User: The target is a rhodanese domain-containing protein from Lactobacillus, possibly just one domain of it, and the binder is a nanobody.

Target sequence: MHKISTKTLKKILLDNPNIHLIDVRTPIEFAFGHVPESINFPVEEINQFNFPKDDKYYFICHAGSRAKHACNQLQKRGYTNITHVTDGFSSWNGEVESGF

Starting nanobody: QVQLQESGGGLVQAGGSLRLSCKASGITFSDYDFTWYRQAPGKERELVALIYTDGGTNTVDSVKGRFTISRDNVQNTVYLEMNNLKPEDTAVYYCNAAGVWSRENYWGQGTQVTVSS

Folding the sequences together gives this model.
Amino acid sequence: MHKISTKTLKKILLDNPNIHLIDVRTPIEFAFGHVPESINFPVEEINQFNFPKDDKYYFICHAGSRAKHACNQLQKRGYTNITHVTDGFSSWNGEVESGF
Amino acid sequence: QVQLQESGGGLVQAGGSLRLSCKASGITFSDYDFTWYRQAPGKERELVALIYTDGGTNTVDSVKGRFTISRDNVQNTVYLEMNNLKPEDTAVYYCNAAGVWSRENYWGQGTQVTVSS
Repeated sequence: MHKISTKTLKKILLDNPNIHLIDVRTPIEFAFGHVPESINFPVEEINQFNFPKDDKYYFICHAGSRAKHACNQLQKRGYTNITHVTDGFSSWNGEVESGF
Repeated sequence: QVQLQESGGGLVQAGGSLRLSCKASGITFSDYDFTWYRQAPGKERELVALIYTDGGTNTVDSVKGRFTISRDNVQNTVYLEMNNLKPEDTAVYYCNAAGVWSRENYWGQGTQVTVSS
């Protein structure tokens, strides 16, 4: 499991805006603001995550703990290219998208 | 049994202020995000403000700068301070608690806010 900050994530998104960024916060947290192009997949549903195992995924939550849990669960299920965004959306200072 | 009790609503003239309270019991307060919603007659329930478990906040643009959400983790209470009230703020205001690790979701019964011109 790789680890990055939101500062590093911002640089990565400038280079490649099409990364698989998974936001494991609640739908309401996501709706009030999220990193553009991120996908909401709440942490309590992580056992239903079955995107392709050979792809690269980044996981973010509010402050890091839910994303760490999600990464650990998926690593046990054979996902090997997983990156934890350790400081979470609370530290995000890039572009923000809102929406229902 | 989980309970959310809103209070502090009432009738106020335009330009006035109200402070709504939402007292929570039967939950571990620190494990929940809280949201204020409102519903005007004939309209869908709409989001107003969110407060995270860590005290960070978001508000919708229509009330930004006028409404402030806060929480007191000692008193297990969430507040909505509403300033410079307008007639279009007239609605029933609901408190919502959402678990950040679960699908748990609880609603209060609502408190009426009426802003007269």

What does the site look like?

Advisor: Every structure and binding outcome here is computed rather than measured. Numbering runs sequentially along each chain, not by an antibody scheme.

On the target, Ile28 and Phe32 form a hydrophobic patch beside Glu29 and His62, met mainly by the binder's CDR2 and framework. The binder's CDR3 reaches the target's Val43, Ser65, Arg66 and His69, and the acidic pair Glu44 and Glu45.

User: Is there any binding benefit from Leu50→Glu, Asn58→Lys and Ser102→Arg together?

Advisor: None. They are predicted to be a large liability. In CDR2, Leu50 rests against the target's Glu29 and Phe32, and Asn58 against Phe32, while Ser102 in CDR3 only grazes Glu44. The candidate has no reliable pose, so its contacts are unknown. Glutamate at position 50 may bury a charge beside another acid, though no substitution is isolated. The start remains the running best.

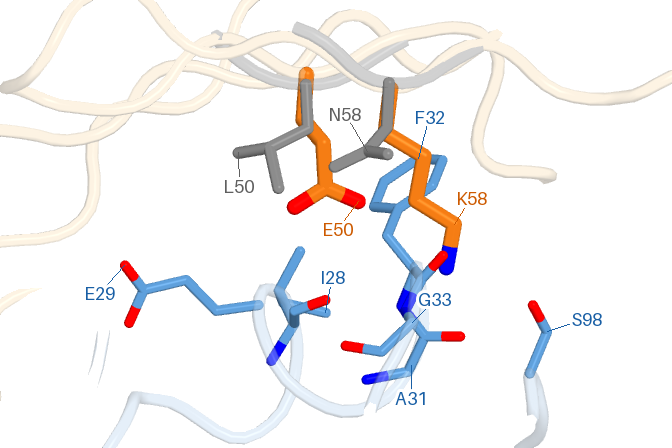
Leu50→Glu and Asn58→Lys overlaid on the earlier pose near target Ile28, Glu29 and Phe32, with old side chains gray, new ones orange and target residues blue. Only one of the repeated predictions is pictured each time, with dashes for its possible hydrogen bonds; some don't hold up in repeat predictions, and the text doesn't count them.

User: Does binding survive Val100→Ile intact?

Advisor: Yes, it is predicted to stay about the same. Both side chains lie against the target's Arg66, and the isoleucine model adds a backbone hydrogen bond to it. The extra methylene seems to fit without adding much, so valine stays.

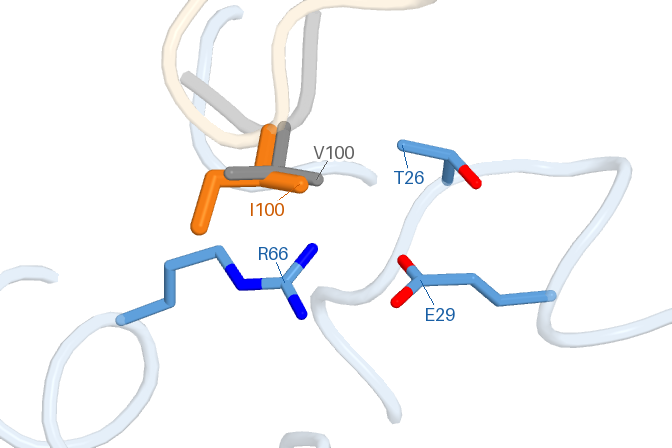
Val100→Ile beside target Thr26, Glu29 and Arg66.

User: Are Asp33→Asn, Trp101→Tyr and Arg103→Ser likely to harm binding?

Advisor: Yes, the predicted harm is large. Asp33 in CDR1 sits against the target's like-charged Glu29. In CDR3, Trp101 covers target Val43, Ser65, Arg66 and His69, and Arg103 forms a salt bridge with Glu45. No convincing pose emerges. Losing the broad indole and the salt bridge may outweigh any relief of repulsion, and the candidate is dropped.

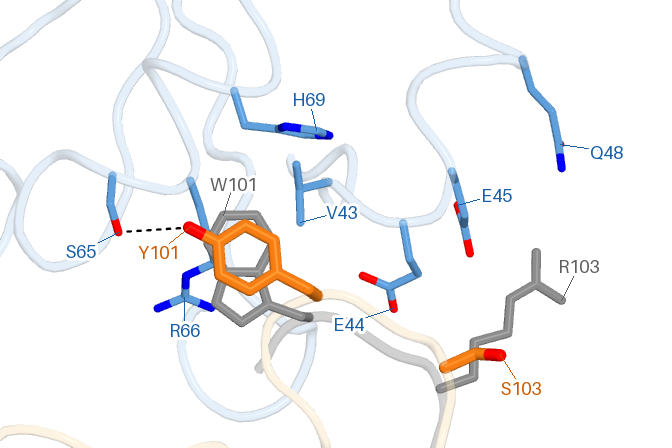
Trp101→Tyr and Arg103→Ser near target Val43, Glu45, Arg66 and His69.

User: Do Asp54→Gln, Trp101→Thr and Arg103→Ser bring any benefit?

Advisor: No, they are a large predicted liability, with no dependable pose. Asp54 in CDR2 hydrogen-bonds to the target's His62, a geometry the longer glutamine may not keep. Threonine also offers much less surface than tryptophan. The start stands.

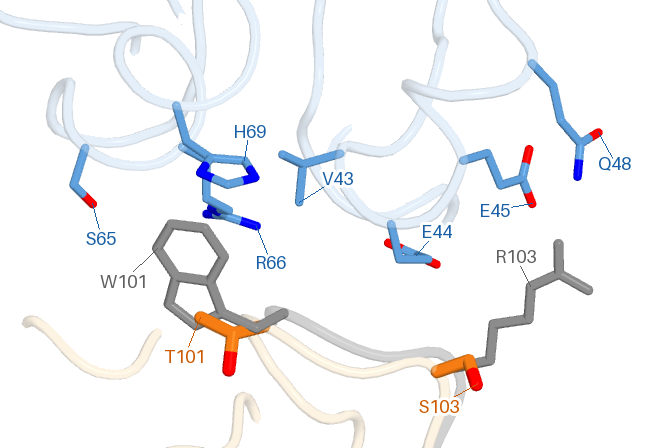
Trp101→Thr and Arg103→Ser overlaid on the earlier pose near target Glu45, Arg66 and His69.

User: Does binding hold up under Asp33→Leu, Thr59→His and Ser102→Gly?

Advisor: No, it is predicted to weaken. Thr59 in CDR2 and Ser102 only brush the target's Phe32 and Glu44, respectively. Leucine removes the like charge beside target Glu29 but offers it no polar partner. With the pose uncertain, the cause is unclear, and nothing carries forward.

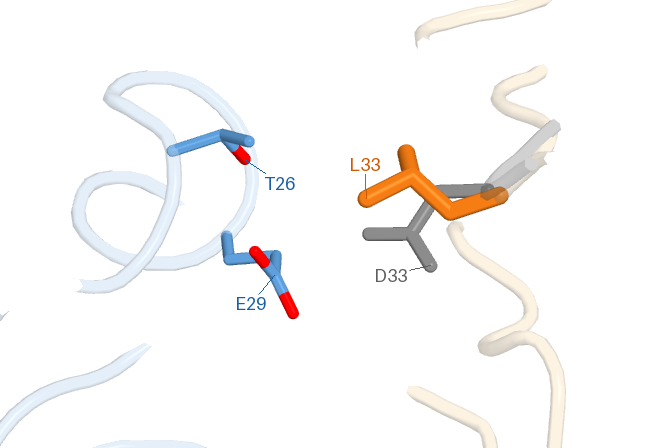
Asp33→Leu near target Thr26 and Glu29.

User: Is Gly99→Asn likely to be harmful?

Advisor: No, it is predicted to be beneficial. This CDR3 position only skims the target's Thr26 before and after, and the binder's Trp101 loses contact with target Ser65, so contacts don't explain the gain. Replacing a flexible glycine may steady the loop. This candidate becomes the running best.

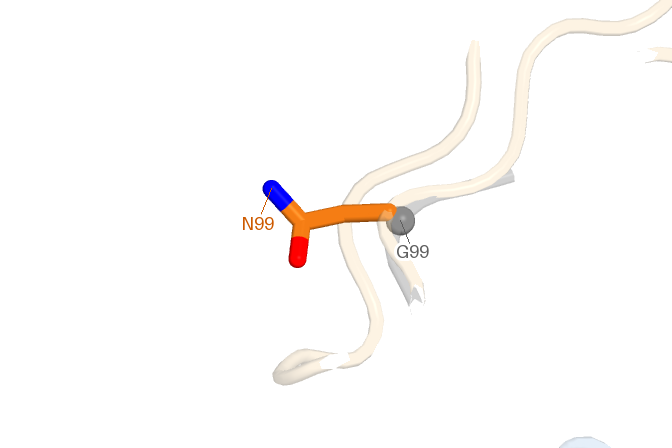
Gly99→Asn, with no target residue close enough to be drawn.

User: Is anything gained from Tyr52→Gln, Asn58→Asp and Arg103→Gln?

Advisor: Nothing. The predicted loss is large, and no clear pose remains. Tyr52 in CDR2 lies against the target's Glu29 and His62, and glutamine lacks its flat ring. Aspartate brings a charge next to target Phe32, while position 103 gives up its salt bridge. Any of these could contribute, and none is kept.

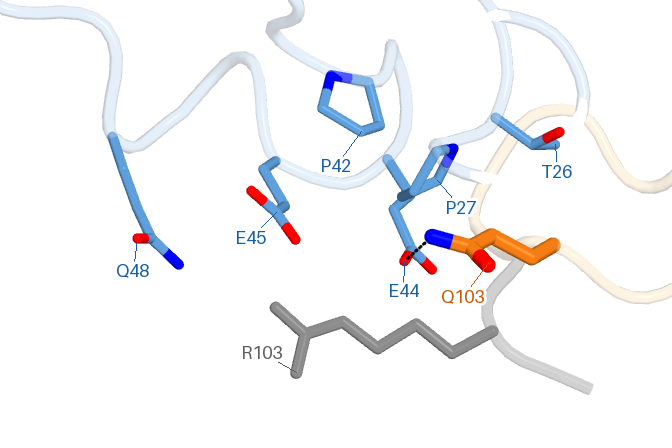
Arg103→Gln near target Glu44, Glu45 and Gln48.

User: Does binding survive Arg103→Glu alone?

Advisor: No, it is predicted to weaken sharply, leaving no trustworthy pose. Arginine lies along the target's Glu44 and pairs with Glu45. Glutamate probably turns that attraction into repulsion, although this doesn't show whether the salt bridge itself is needed. The running best is unchanged.

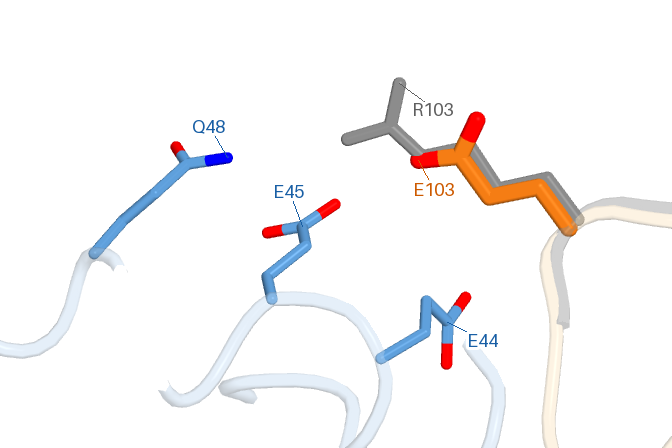
Arg103→Glu near target Glu44, Glu45 and Gln48.

User: Are Thr35→Phe, Trp101→Asp and Arg103→Ile likely to hurt?

Advisor: Yes, severely in the predictions, which settle on no pose. Thr35 in CDR1 lightly touches the target's Ile28 and Phe32, where a ring may not fit. Aspartate could in principle pair with target Arg66, but it sacrifices tryptophan's broad packing, and isoleucine cannot pair with Glu45. The candidate is set aside.

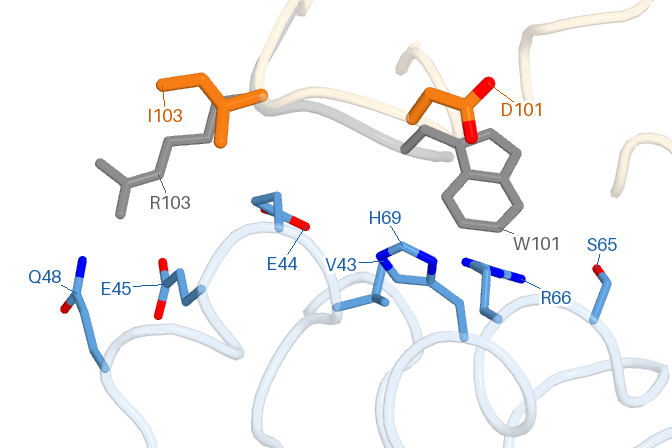
Trp101→Asp and Arg103→Ile overlaid on the earlier pose near target Val43, Glu45, Arg66 and His69.

User: Is there a benefit from Asp54→Tyr, Asn58→Trp and Val100→Trp?

Advisor: None. They are a major predicted liability, without a credible pose. In the running best, these positions meet the target's His62, Phe32 and Arg66, respectively, and Val100 now makes the backbone hydrogen bond too. Large aromatics may crowd surfaces that compact residues already reach. None is retained.

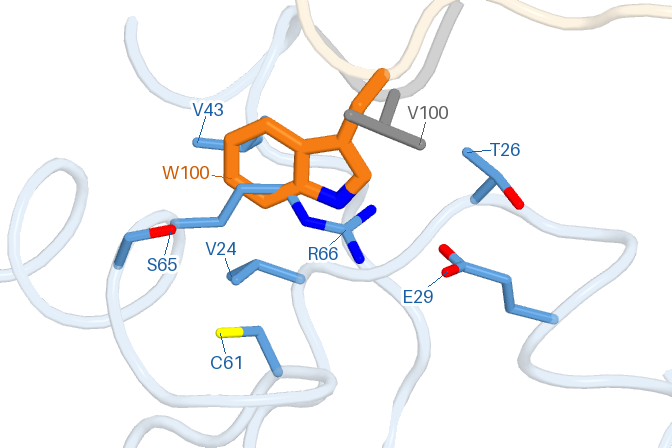
Val100→Trp overlaid on the earlier pose near target Thr26, Val43, Ser65 and Arg66.

User: Does binding come through Gly55→Ser, Val100→Ile and Arg103→Gly intact?

Advisor: Yes, and it is predicted to improve. Position 55 in CDR2 has no lasting target contact either way, and Ile100 keeps valine's contacts with target Arg66. Gly103 gives up the salt bridge and only grazes target Glu44, while the binder's Trp101 loses target Val43.

The salt bridge is therefore dispensable here, but contacts don't explain the gain. Glycine may let CDR3 settle differently. The three substitutions enter the running best together.

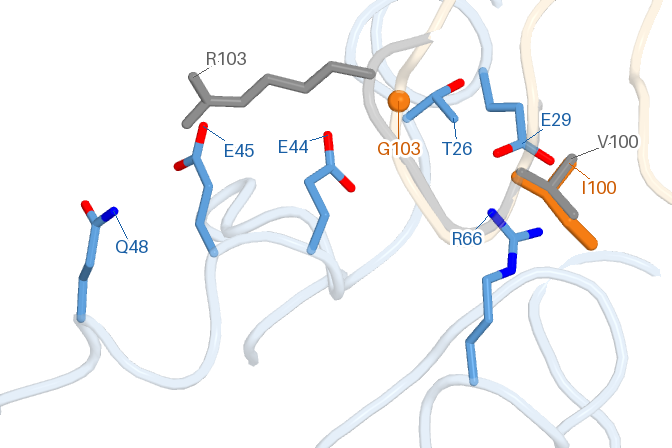
Val100→Ile and Arg103→Gly near target Glu44, Glu45 and Arg66.

User: Are Asp33→Thr, Ala98→Val and Asn105→Asp likely to be harmful?

Advisor: No, they are predicted to help. Threonine keeps the contact with the target's Glu29 without the like charge. In CDR3, Val98 reaches target Thr26, which alanine does not, and position 105 stays out of steady contact. Less repulsion and added packing are both plausible reasons, and all three substitutions carry forward.

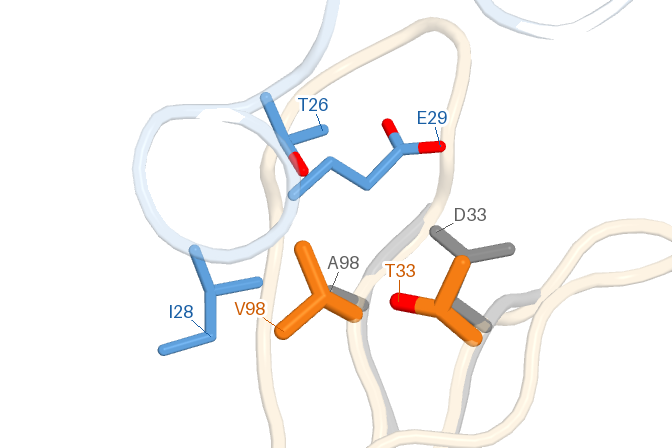
Asp33→Thr and Ala98→Val near target Thr26, Ile28 and Glu29.

User: Do Tyr32→Phe, Thr33→Asp and Gly103→Thr offer any benefit?

Advisor: None. The predicted setback is large, even though Thr103 gains packing on the target's Thr26 and a hydrogen bond to Glu44. The binder's position 32, in CDR1, makes no steady contact with either side chain. Asp33 restores the like charge beside target Glu29, a plausible cost, and losing glycine may strain CDR3. The running best stands.

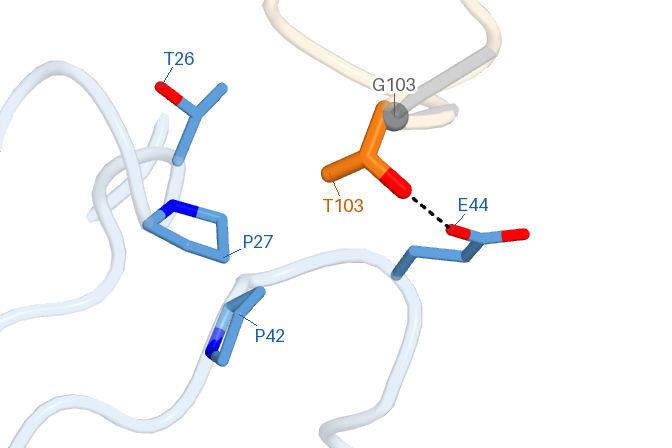
Gly103→Thr near target Thr26, Pro42 and Glu44.

User: Does binding survive Thr53→Ser, Ile100→Ala and Ser102→Gly?

Advisor: No, it is predicted to weaken greatly. Position 53 in CDR2 stays clear of the target, position 102 still brushes target Glu44, and Ala100 keeps both packing and the backbone bond with target Arg66. The binder's Thr33 loses target Glu29, while its Leu50, Tyr52 and Trp101 gain contacts with target Ile28, Arg25 and Val43, respectively.

These shifts don't readily explain the loss. Alanine may fill too little space, or another glycine may loosen the loop. The candidate is dropped.

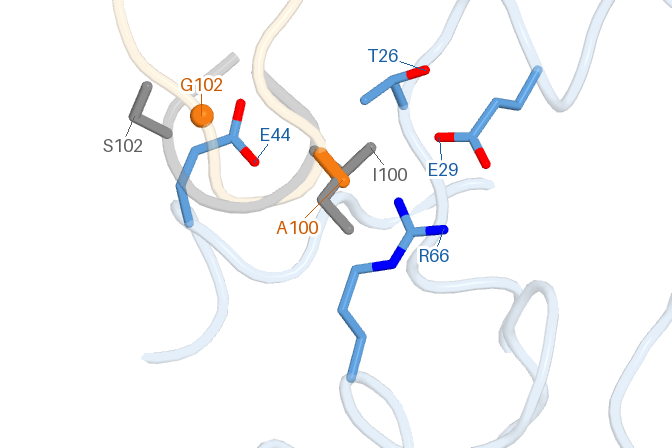
Ile100→Ala and Ser102→Gly near target Thr26, Glu44 and Arg66.

User: Are Thr33→Ile, Tyr52→Lys and Asn58→Arg likely to do harm?

Advisor: Yes, the predicted harm is severe, and the pose is unresolved. Lysine might seem to suit the target's Glu29, but it removes the ring lying against Glu29 and His62. Isoleucine lacks Thr33's hydroxyl, and arginine may be too long to replace Asn58, which by now hydrogen-bonds to the backbone of target Phe32. None carries forward.

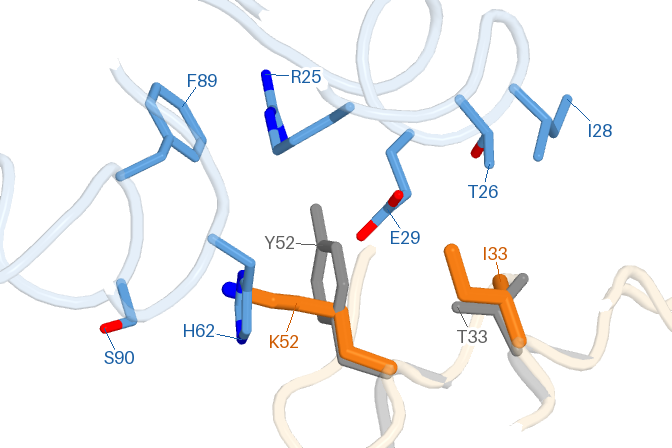
Tyr52→Lys and Thr33→Ile overlaid on the earlier pose near target Arg25, Glu29 and His62.

User: Is there any benefit from Leu50→Ile, Asn58→Ser and Ser102→Asn?

Advisor: Yes, a predicted benefit. Ile50 keeps leucine's contacts with the target's Glu29 and Phe32 and adds Ile28. Ser58 loses the hydrogen bond but stays against Phe32, which the binder's framework Val60 no longer touches. Asn102 just skims target Glu44, as serine does. A closer fit to the hydrophobic patch may be the reason, though no substitution is tested alone. This becomes the running best.

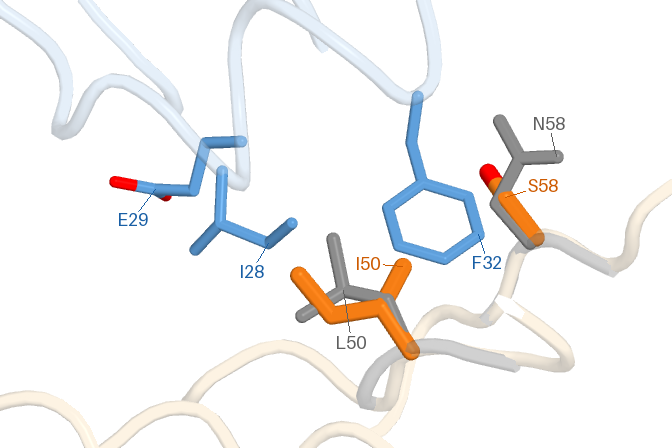
Leu50→Ile and Asn58→Ser against target Ile28, Glu29 and Phe32.

User: Does binding stay intact with Tyr52→Asp, Asp54→Ser and Ile100→Val?

Advisor: No, it is predicted to weaken markedly, with no reliable pose. Valine and isoleucine perform alike at position 100 in the earlier comparison, so suspicion falls on CDR2. Asp52 swaps a ring for an acid beside the target's Glu29, and Ser54 may not reach His62. The running best is retained.

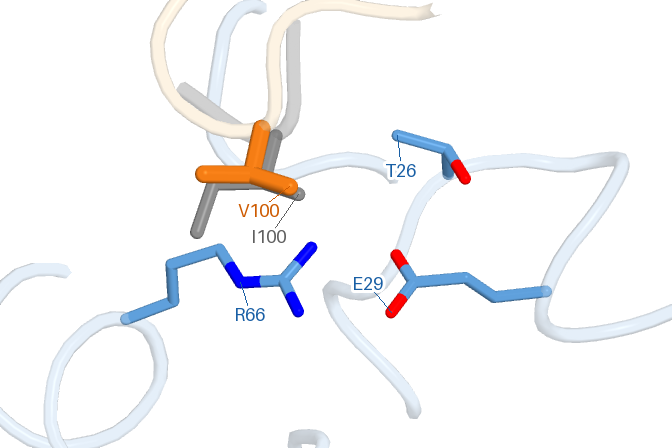
Ile100→Val overlaid on the earlier pose near target Thr26, Glu29 and Arg66.

User: Which design is best overall?

Advisor: The one carrying Asp33→Thr, Leu50→Ile, Gly55→Ser, Asn58→Ser, Ala98→Val, Gly99→Asn, Val100→Ile, Ser102→Asn, Arg103→Gly and Asn105→Asp. It is predicted to bind far better than the start, with a confidently modelled interface.

Final nanobody: QVQLQESGGGLVQAGGSLRLSCKASGITFSDYTFTWYRQAPGKERELVAIIYTDSGTSTVDSVKGRFTISRDNVQNTVYLEMNNLKPEDTAVYYCNAVNIWNGEDYWGQGTQVTVSS

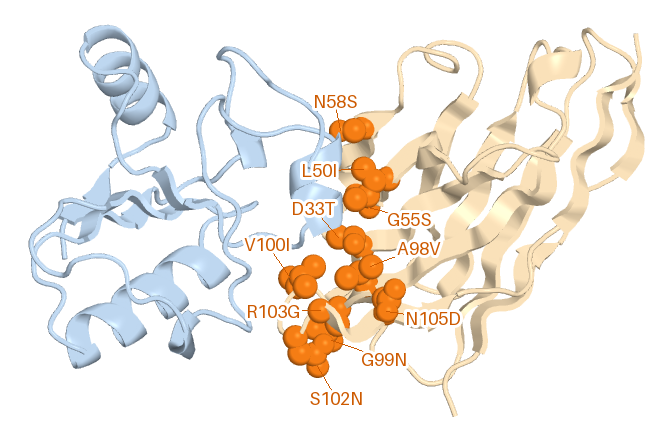
The final complex, with the target pale blue, the binder pale orange and side chains that differ from the start as orange spheres.

User: What does this target want from a binder?

Advisor: The predictions favor covering the target's Ile28 and Phe32 with aliphatic side chains, the binder's Leu47 and Ile50, flanked by small Thr35 and Ser58. They favor neutral Thr33 and aromatic Tyr52 against target Glu29, with Asp54 hydrogen-bonding to target His62.

In CDR3, they favor Val98 against target Thr26, asparagine over glycine at 99, isoleucine or valine at 100 against target Arg66, and a broad Trp101 across target Ser65, Arg66 and His69. Position 103 can be glycine, without a salt bridge.

They disfavor acids facing the target's glutamates, charges on its hydrophobic patch, bulky rings at compact contact positions, and replacing the binder's Tyr52, Asp54 or Trp101. Apart from Gly99→Asn, Val100→Ile and Arg103→Glu, the substitutions come only in groups, so most single-position preferences remain inferences.